Researcher: The target is a DUF2314 domain-containing protein from unclassified Nitrospirota.

Target sequence: MFVDAQEMHRKYPATFEVPPDDSLSLLSSGDRVKVSHNGERFWVAVKGIFGNIIAGTVDNFLTCDHPFGQGDVITFEKRHIHSVYKGE

Starting antibody Fv, each chain numbered sequentially: VH: QVQLVQSGAEVKKPGASVKVSCKASGYTVTNLVIHWVRQAPGQGLEWMGEIILKVPVENYNEKFKSRVTMTRDTSTSTVYMELSSLRSEDTAVYYCARGFGIVGLNLWGQGTTVTVSS VL: DIQMTQSPSSLSASVGDRVTITCRASQGINNYLAWYQQKPGKAPKLLIYSASSLQTGVPSRFSGSGSGTDFTFTISSLQPEDIATYYCQQRNSYPYTFGQGTKLEIK

Structure prediction before any mutation:
């Protein structure tokens, strides 16, 4: 289960940051986003956006246990995104 | 071990279309991102676009967007690249390749030679 | 589109030489850069990803460095089997453009 970044920000607003709302609304294929799963934060290359659902590929070599690994296609929601890097 | 096997060589006339297949096979066939890259004779590599095997996502190089269509058959783990309105400058070897990590294409098909001649 | 410029376009070196190839991006690409080796009649082979990470099974004489716009690929001690054309590719932004290639020959 991905960590809900928006929920964590609501609970701990001083210490848990989330991306600006406009960066999420402007998200596009080719951007990178950071998510958290099983105690590990990693980057995902965004490949498709379906409303609040994101499909992307895992960028990092992962060191914790996950049902997925580097290069795998995964899906998650905009609420799971901790930060956004715009590719271009 | 995953392998990418492409369809055979094609000879086409200008104005025609070509459809190249890329079959992913092996003991671990996952939801893959398959890229298409071409190489004209004596020239460098050119990225054409990508398609996800098991999700309806295609991202095209804008240079080809009006003429390229990528499709999938998930039951056979096969993707296709179709290039229409062929020109002589489309003569090239067309490769499919699997995306890997943040910066790499670590598995490549054998290549499909497409020759466009009048 | 991000242009990737490789230097030199070709070079000739002796077995045992240190070989350096550079790749310059027309805009910042962080470390989203890969290096490939292509031998005649064969598909390219990934050597380096993330600018400096060695792909599994690639000999340690190959290395990469750089970030932003300027990147370097090095073969520490050239071997006969390293005759190939080498390409960089940026994967920061669509389209994922390649450099024009560097043809490496043995004297």
């Amino acid at each position: 289960m991905f960590v809900d970044a928006q929920e964590m920000h609501r609970k701990y607003p001083a210490t848990f940051e989330v991306p600006p709302d406009d960066s999420l609304s402007l998200l596009s294929s080719g951007d990178r986003v950071k998510v958290s799963h099983n105690g590990e934060r990693f980057w995902v290359a965004v490949k498709g956006i379906f409303g609040n659902i994101i499909a992307g590929t895992v960028d990092n070599f992962l060191t914790c246990d996950h049902p997925f690994g580097q290069g795998d296609v995964i899906t998650f929601e905009k609420r799971h995104i901790h930060s956004v890097y715009k590719g271009e | 071990q995953v392998q990418l096997v492409q369809s055979g060589a094609e000879v086409k006339k200008p104005g025609a279309s070509v459809k190249v297949s890329c079959k992913a096979s092996g003991y671990t066939v996952t939801n893959l991102v398959i890229h298409w890259v071409r190489q004209a004779p004596g020239q460098g590599l050119e990225w054409m676009g990508e398609i996800i095997l098991k999700v309806p996502v295609e991202n095209y190089n804008e240079k080809f967007k009006s003429r390229v269509t990528m499709t999938r058959d998930t039951s056979t783990s096969t993707v296709y690249m179709e290039l229409s309105s062929l020109r002589s400058e489309d003569t090239a070897v067309y490769y499919c390749a699997r995306g890997f990590g943040i910066v790499g294409l670590n598995l490549w098909g054998q290549g499909t030679t497409v020759t466009v001649s009048s | 589109d991000i242009q990737m410029t490789q230097s030199p376009s070709s070079l000739s070196a002796s077995v045992g030489d240190r070989v350096t190839i550079t790749c310059r991006a027309s805009q910042g690409i962080n470390n989203y850069l890969a290096w490939y080796q292509q031998k005649p009649g064969k598909a390219p082979k990934l050597l380096i990803y993330s600018a400096s990470s060695l792909q599994t099974g690639v000999p340690s004489r190959f290395s990469g460095s750089g970030s932003g716009t300027d990147f370097t690929f090095t073969i520490s001690s050239l071997q006969p089997e390293d005759i190939a054309t080498y390409y960089c590719q940026q994967r920061n932004s669509y389209p994922y453009t390649f450099g024009q290639g560097t043809k490496l020959e043995i004297k």

Modeller: All structures and binding outcomes here are predicted, and none is measured.

Researcher: The first candidate is heavy E50->Q. In CDR-H2, that glutamate lies against target K47 and forms a salt bridge with it. What happens?

Modeller: The edit is expected to hurt badly, and no reliable binding pose emerges. Glutamine keeps roughly the same shape but drops the negative charge, which suggests that the attraction to the lysine is what matters.

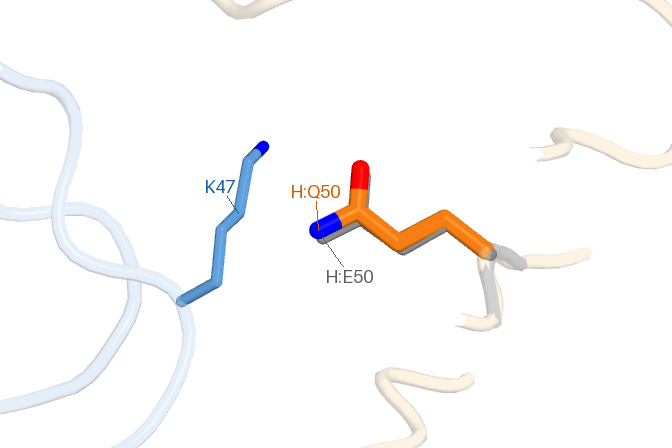
Heavy E50->Q beside target K47, with the old side chain in gray, the new one in orange and the target in blue. Each close-up shows one of several predicted models, with close polar atoms joined by dashes; the text goes by what most predictions agree on, which may be fewer bonds.

Researcher: What about light N92->T in CDR-L3? The asparagine hydrogen-bonds to target Y85 and the backbone of G87, and its own backbone bonds to target R32.

Modeller: Predicted binding is about the same, so the working design stays. Threonine keeps only the backbone bond to R32, and neighbouring light S93 loses its bond to target G87. The lost bonds seem to contribute little overall.

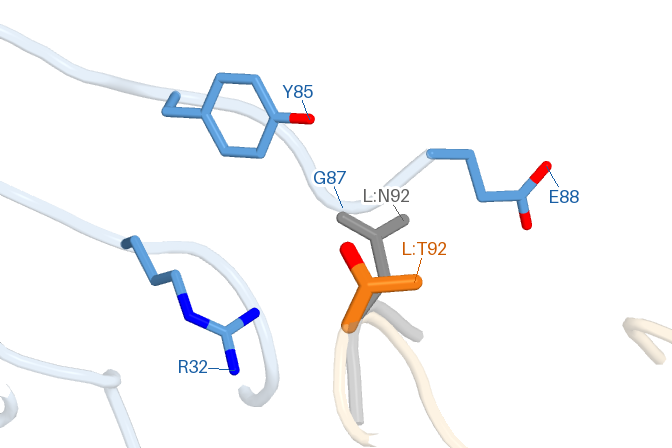
Light N92->T with target R32, Y85, G87 and E88.

Researcher: Next is heavy G101->V + light Y94->L. The glycine in CDR-H3 grazes target V58, D59 and G71, while the tyrosine in CDR-L3 rests on target S29 and G30.

Modeller: Together they are expected to hurt severely, leaving the complex without a dependable model. Valine may crowd the loop, or leucine may be a poor substitute for a flat ring, but the effects cannot be separated.

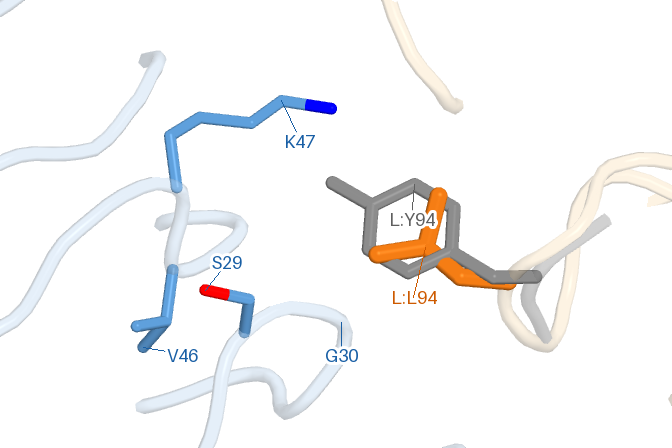
Light Y94->L with target S29, G30, V46 and K47.

Researcher: And heavy I52->V? This CDR-H2 isoleucine sits against target K47 and V73.

Modeller: On this background, it is expected to hurt a great deal, and the binder's placement becomes uncertain. Valine is similarly hydrophobic and only a carbon smaller, so the contacts do not explain a loss this large.

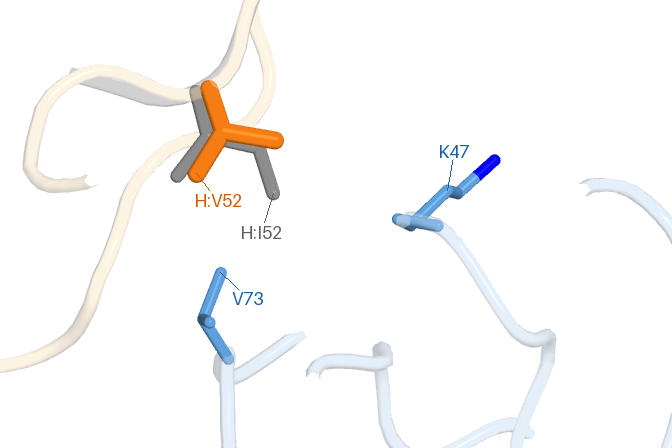
Heavy I52->V with target K47 and V73.

Researcher: Suppose heavy G101->H is made alone, where glycine only skims target V58, D59 and G71.

Modeller: That is expected to hurt. Histidine hydrogen-bonds to target R32 and presses against R32, A45 and D59, yet the added contact brings no benefit. The loop may need glycine's small size or backbone freedom to settle properly.

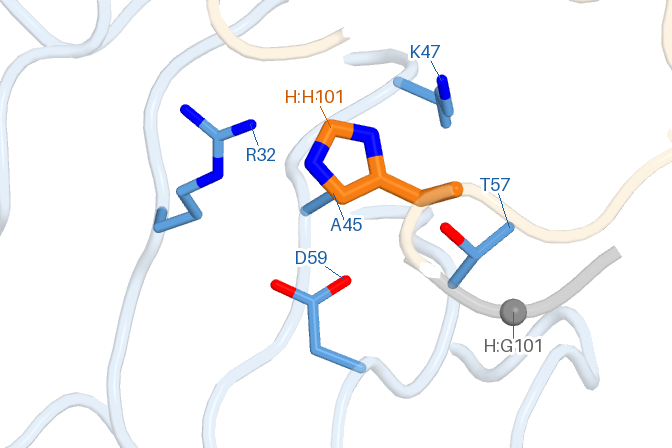
Heavy G101->H with target R32, A45, K47, T57 and D59.

Researcher: How does heavy E50->N fare, replacing the salt-bridge partner of target K47 with asparagine?

Modeller: It is expected to hurt heavily, with no trustworthy pose. Asparagine is shorter than glutamine, but both are neutral amides, and their shared result points to the missing charge.

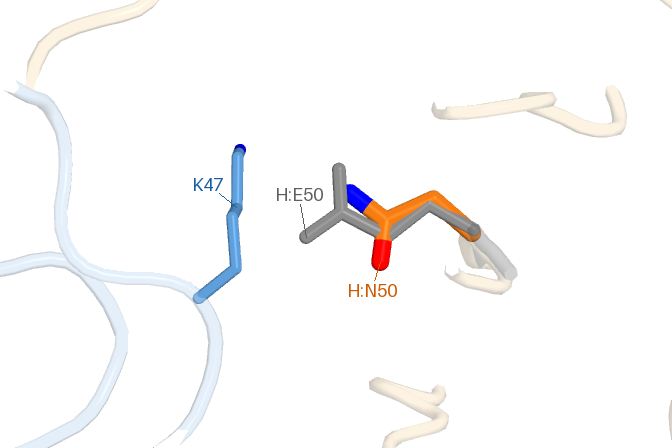
Heavy E50->N beside target K47.

Researcher: Consider heavy N31->L + heavy I102->H. The asparagine in CDR-H1 touches target V73, and the isoleucine in CDR-H3 leans on target D59.

Modeller: This pair is expected to hurt greatly, and its binding arrangement is unresolved. One edit removes a polar group, while the other puts a polar ring in place of a hydrophobic chain. Either could be responsible.

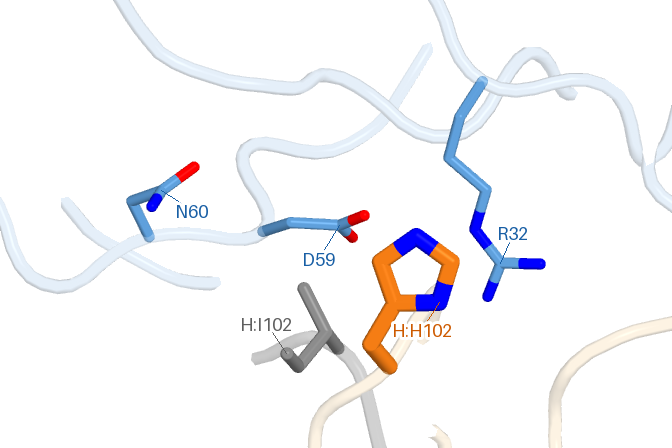
Heavy I102->H with target R32, D59 and N60.

Researcher: What does light R91->H do? This CDR-L3 residue hydrogen-bonds to target R32 through its backbone.

Modeller: It is expected to make little difference, and the working design is unchanged. Histidine keeps the same bond, probably because a main-chain interaction depends little on the side chain attached.

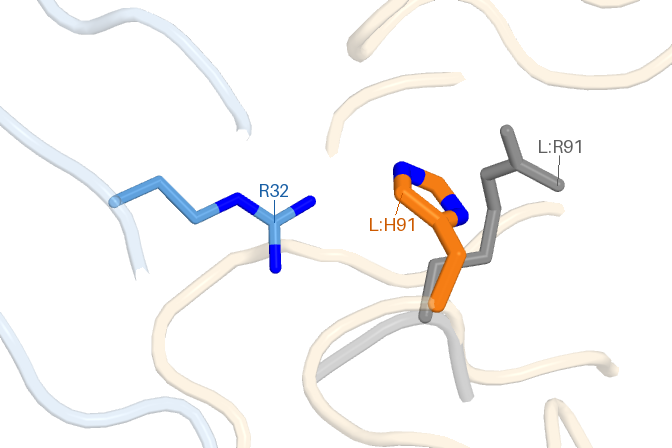
Light R91->H beside target R32.

Researcher: Take light Y94->D, changing the ring that covers target S29 and G30.

Modeller: The edit is expected to hurt sharply, and no convincing complex forms in the prediction. Small target residues leave a surface that a broad ring can cover, whereas aspartate is short and costly to shield from water. That reading also fits the earlier leucine candidate, though it carried another edit.

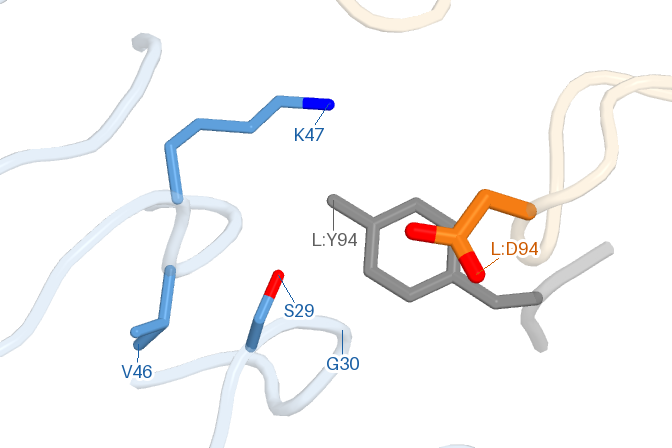
Light Y94->D with target S29, G30, V46 and K47.

Researcher: Nearby in CDR-L3, light Y96 hydrogen-bonds to target K47. What about light Y96->H?

Modeller: It too is expected to hurt badly, leaving the pose in doubt. Histidine is smaller and more polar, so it may fill the space beside the lysine poorly. Whether the bond or the bulk matters more is unclear.

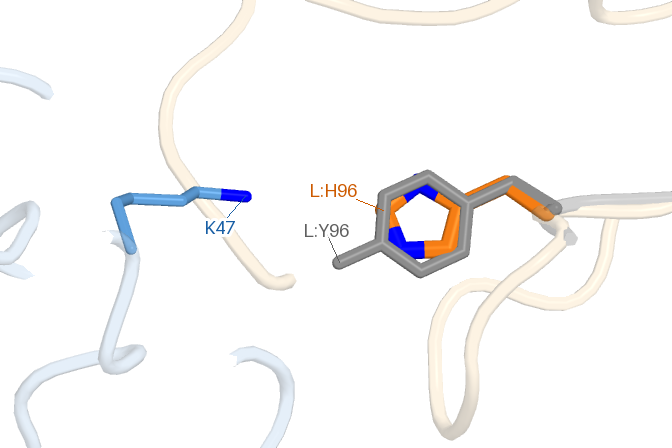
Light Y96->H beside target K47.

Researcher: Now heavy T30->W + light Y49->Q. The threonine in CDR-H1 just brushes target D72, and the framework tyrosine has no consistent target contact.

Modeller: The combination is expected to hurt. Tryptophan finds no lasting partner, and glutamine only grazes target Q70. Heavy N31 loses contact with target V73, while light N92 and S93 lose their bonds to target G87. That suggests a wider shift in fit, which cannot be assigned to either edit.

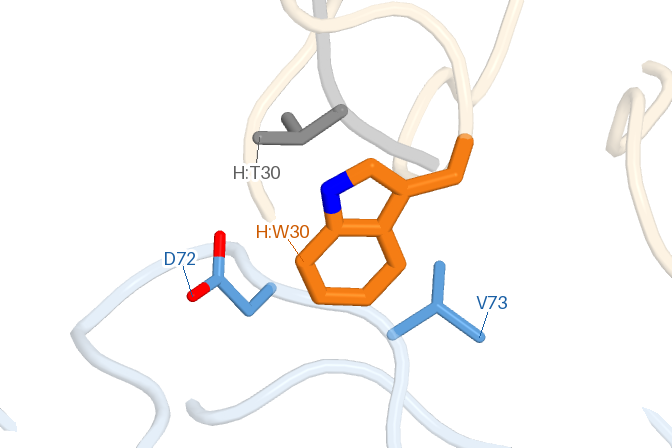
Heavy T30->W with target D72 and V73.

Researcher: Light S93 in CDR-L3 hydrogen-bonds to the backbone of target G87. How does light S93->D compare?

Modeller: It is expected to hurt substantially, and no pose can be relied on. Aspartate would put a negative charge near E88, the acidic last residue of the target sequence, so repulsion is a plausible cause.

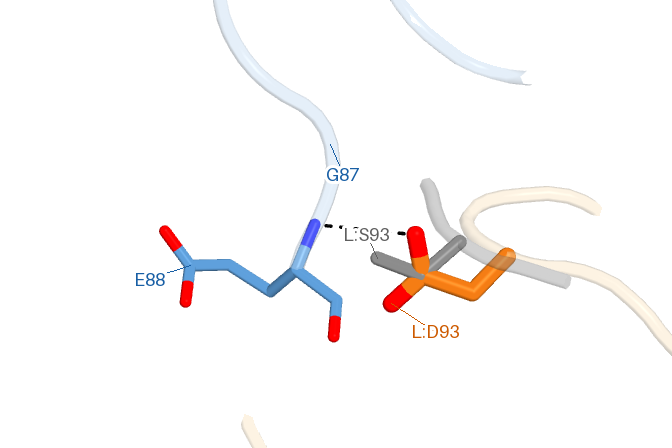
Light S93->D with target G87 and E88.

Researcher: What about light Y32->F in CDR-L1, where the ring lies against target R32 and Y85?

Modeller: This is expected to help, and the candidate becomes the working design. Phenylalanine keeps the same partners. An aromatic ring suits both arginine and tyrosine, and dropping the hydroxyl may avoid burying a polar group, though the contacts alone do not explain the gain.

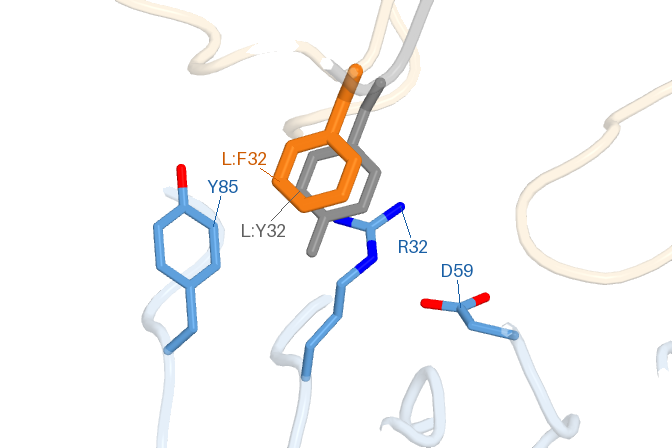
Light Y32->F with target R32, D59 and Y85.

Researcher: With light F32 in place, consider heavy G99->N + heavy G101->F. Both CDR-H3 glycines brush target G71, and heavy G101 also skims target V58 and D59.

Modeller: The pair is expected to hurt, so it is dropped. Asparagine makes no stable contact, while phenylalanine spreads over target V58, D59, N60, F61, Q70 and G71. Heavy I102 and light Y49 gain contact with target F61, but heavy I102 loses its backbone-to-backbone bond with target D59. Bulk at heavy 101 may displace the loop, consistent with the histidine result, although the asparagine could also contribute.

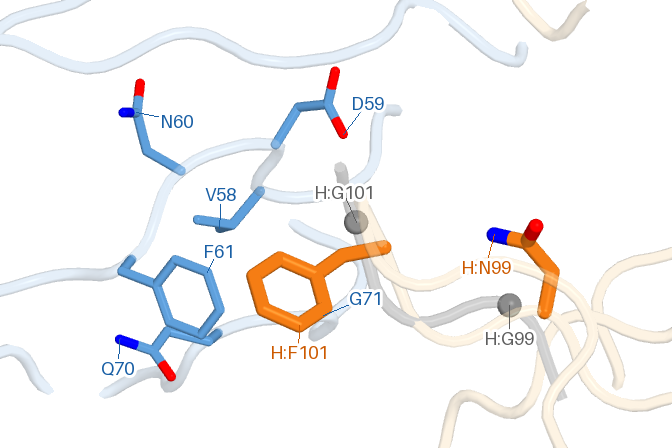
Heavy G99->N + heavy G101->F with target V58, D59, N60, F61, Q70 and G71.

Researcher: Next comes heavy I52->V + light S93->A. The isoleucine contacts target K47 and V73, and the serine now bonds to the backbone of target G87 and E88.

Modeller: Together they are expected to help, and both enter the working design. Valine keeps isoleucine's partners, while alanine rests against G87 and E88 without the hydrogen bonds. Heavy N31 gains contact with target D72 and heavy K54 with target V73, while light Y96 loses its bond to target K47.

The valine edit alone was strongly unfavorable in the starting design, so its effect appears to depend on context. Light A93, light F32 or both may allow a slightly different seating, but neither new edit can take the credit alone.

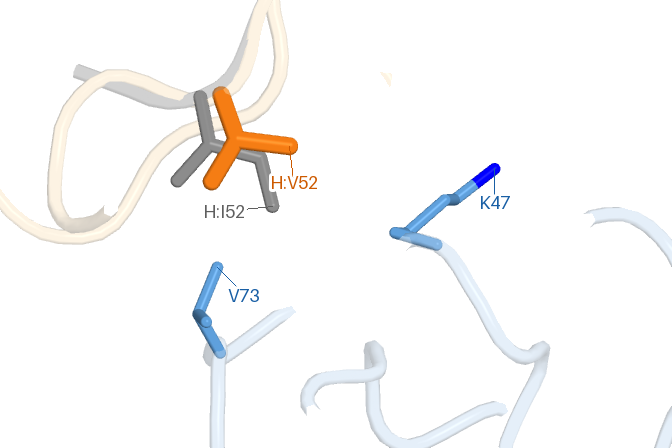
Heavy I52->V with target K47 and V73.

Researcher: What about heavy N31->S + heavy F100->Q? The asparagine now touches target D72 and V73 and bonds to the V73 backbone. The phenylalanine, in CDR-H3, lies against target Q70.

Modeller: Binding is expected to stay about level, and neither edit is kept. Serine retains the D72 contact and the V73 bond, and glutamine still meets Q70, although heavy I102 loses a backbone bond to target D59. Both positions seem fairly tolerant.

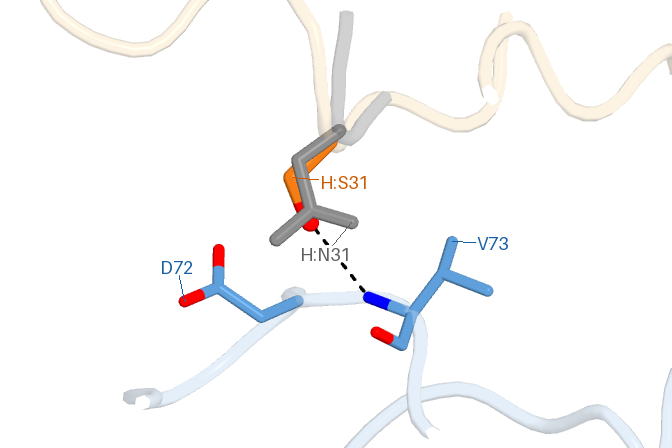
Heavy N31->S with target D72 and V73.

Researcher: And heavy N31->S by itself, at that same contact with target D72 and V73?

Modeller: Again the expected effect is neutral, so asparagine stays. Here serine touches only D72, suggesting that the side chain's hold on V73 is dispensable. It also makes it unlikely that large opposing effects cancelled in the previous pair.

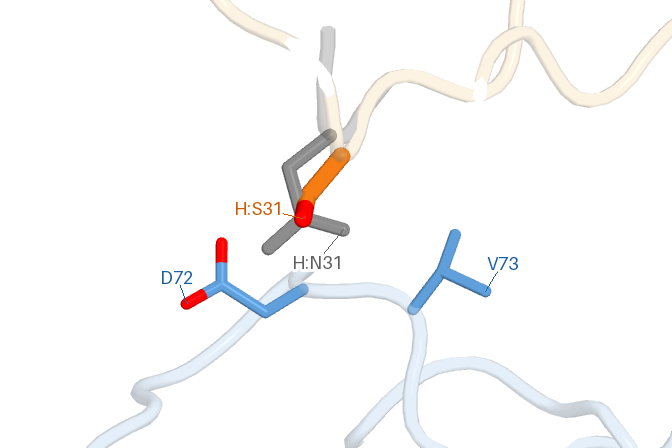
Heavy N31->S alone, with target D72 and V73.

Researcher: How about heavy G99->E? In the working design, this glycine has no consistent contact with the target.

Modeller: It is expected to help, and it joins the working design. Glutamate forms a salt bridge with target K47, which heavy E50 also engages. Heavy V33 gains contact with that lysine and heavy F100 with target G71, while heavy N31, heavy K54 and light A93 lose contact with target D72, V73 and G87, respectively.

The new salt bridge probably outweighs the like charges that now sit close together: heavy E99 near target D59, and light R91 near target R32. The neutral asparagine in the earlier pair could offer no such charge pairing.

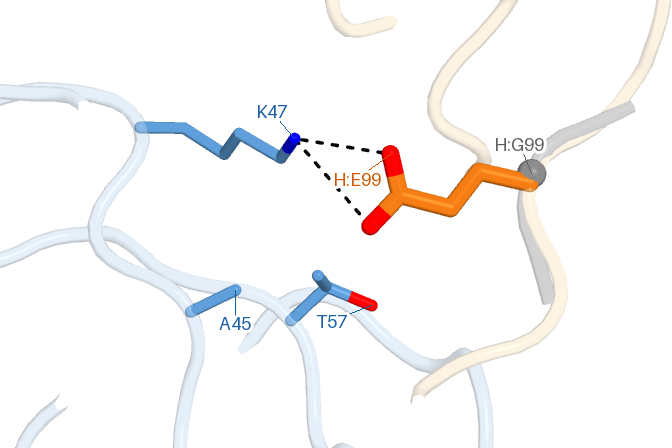
Heavy G99->E with target A45, K47 and T57.

Researcher: Which design comes out best overall?

Modeller: The one carrying light Y32->F + heavy I52->V + light S93->A + heavy G99->E. It is predicted to bind far better than the start, with a confidently modelled interface.

Its sequence is: VH: QVQLVQSGAEVKKPGASVKVSCKASGYTVTNLVIHWVRQAPGQGLEWMGEIVLKVPVENYNEKFKSRVTMTRDTSTSTVYMELSSLRSEDTAVYYCAREFGIVGLNLWGQGTTVTVSS VL: DIQMTQSPSSLSASVGDRVTITCRASQGINNFLAWYQQKPGKAPKLLIYSASSLQTGVPSRFSGSGSGTDFTFTISSLQPEDIATYYCQQRNAYPYTFGQGTKLEIK

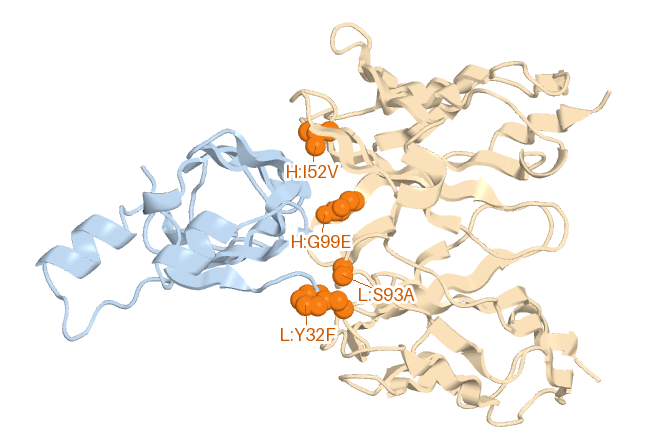
The final complex, with the target in pale blue, the binder in pale orange and the side chains that differ from the start as orange spheres.

Researcher: So what does this target want from a binder?

Modeller: The predictions favor an interface built around target K47, with glutamates at heavy 50 and 99 meeting its charge and valines at heavy 33, 52 and 57 lying along it. Valine at heavy 52 is favored only alongside light F32 and A93.

They also favor aromatic side chains on the light chain: phenylalanine at 32 against target R32 and Y85, and tyrosine at 94 over target S29 and G30. Tyrosine is preferred to histidine at light 96, even though its hydrogen bond does not persist. Light 93 suits a small, uncharged residue beside target E88, and glycine at heavy 101 may help heavy I102 keep its backbone bonds to target D59. Heavy 31 and 100 and light 91 and 92 appear more forgiving.

The predictions argue against neutralizing heavy E50, placing aspartate at light 93 or 94, and enlarging heavy G101, even when a larger side chain touches more of the target.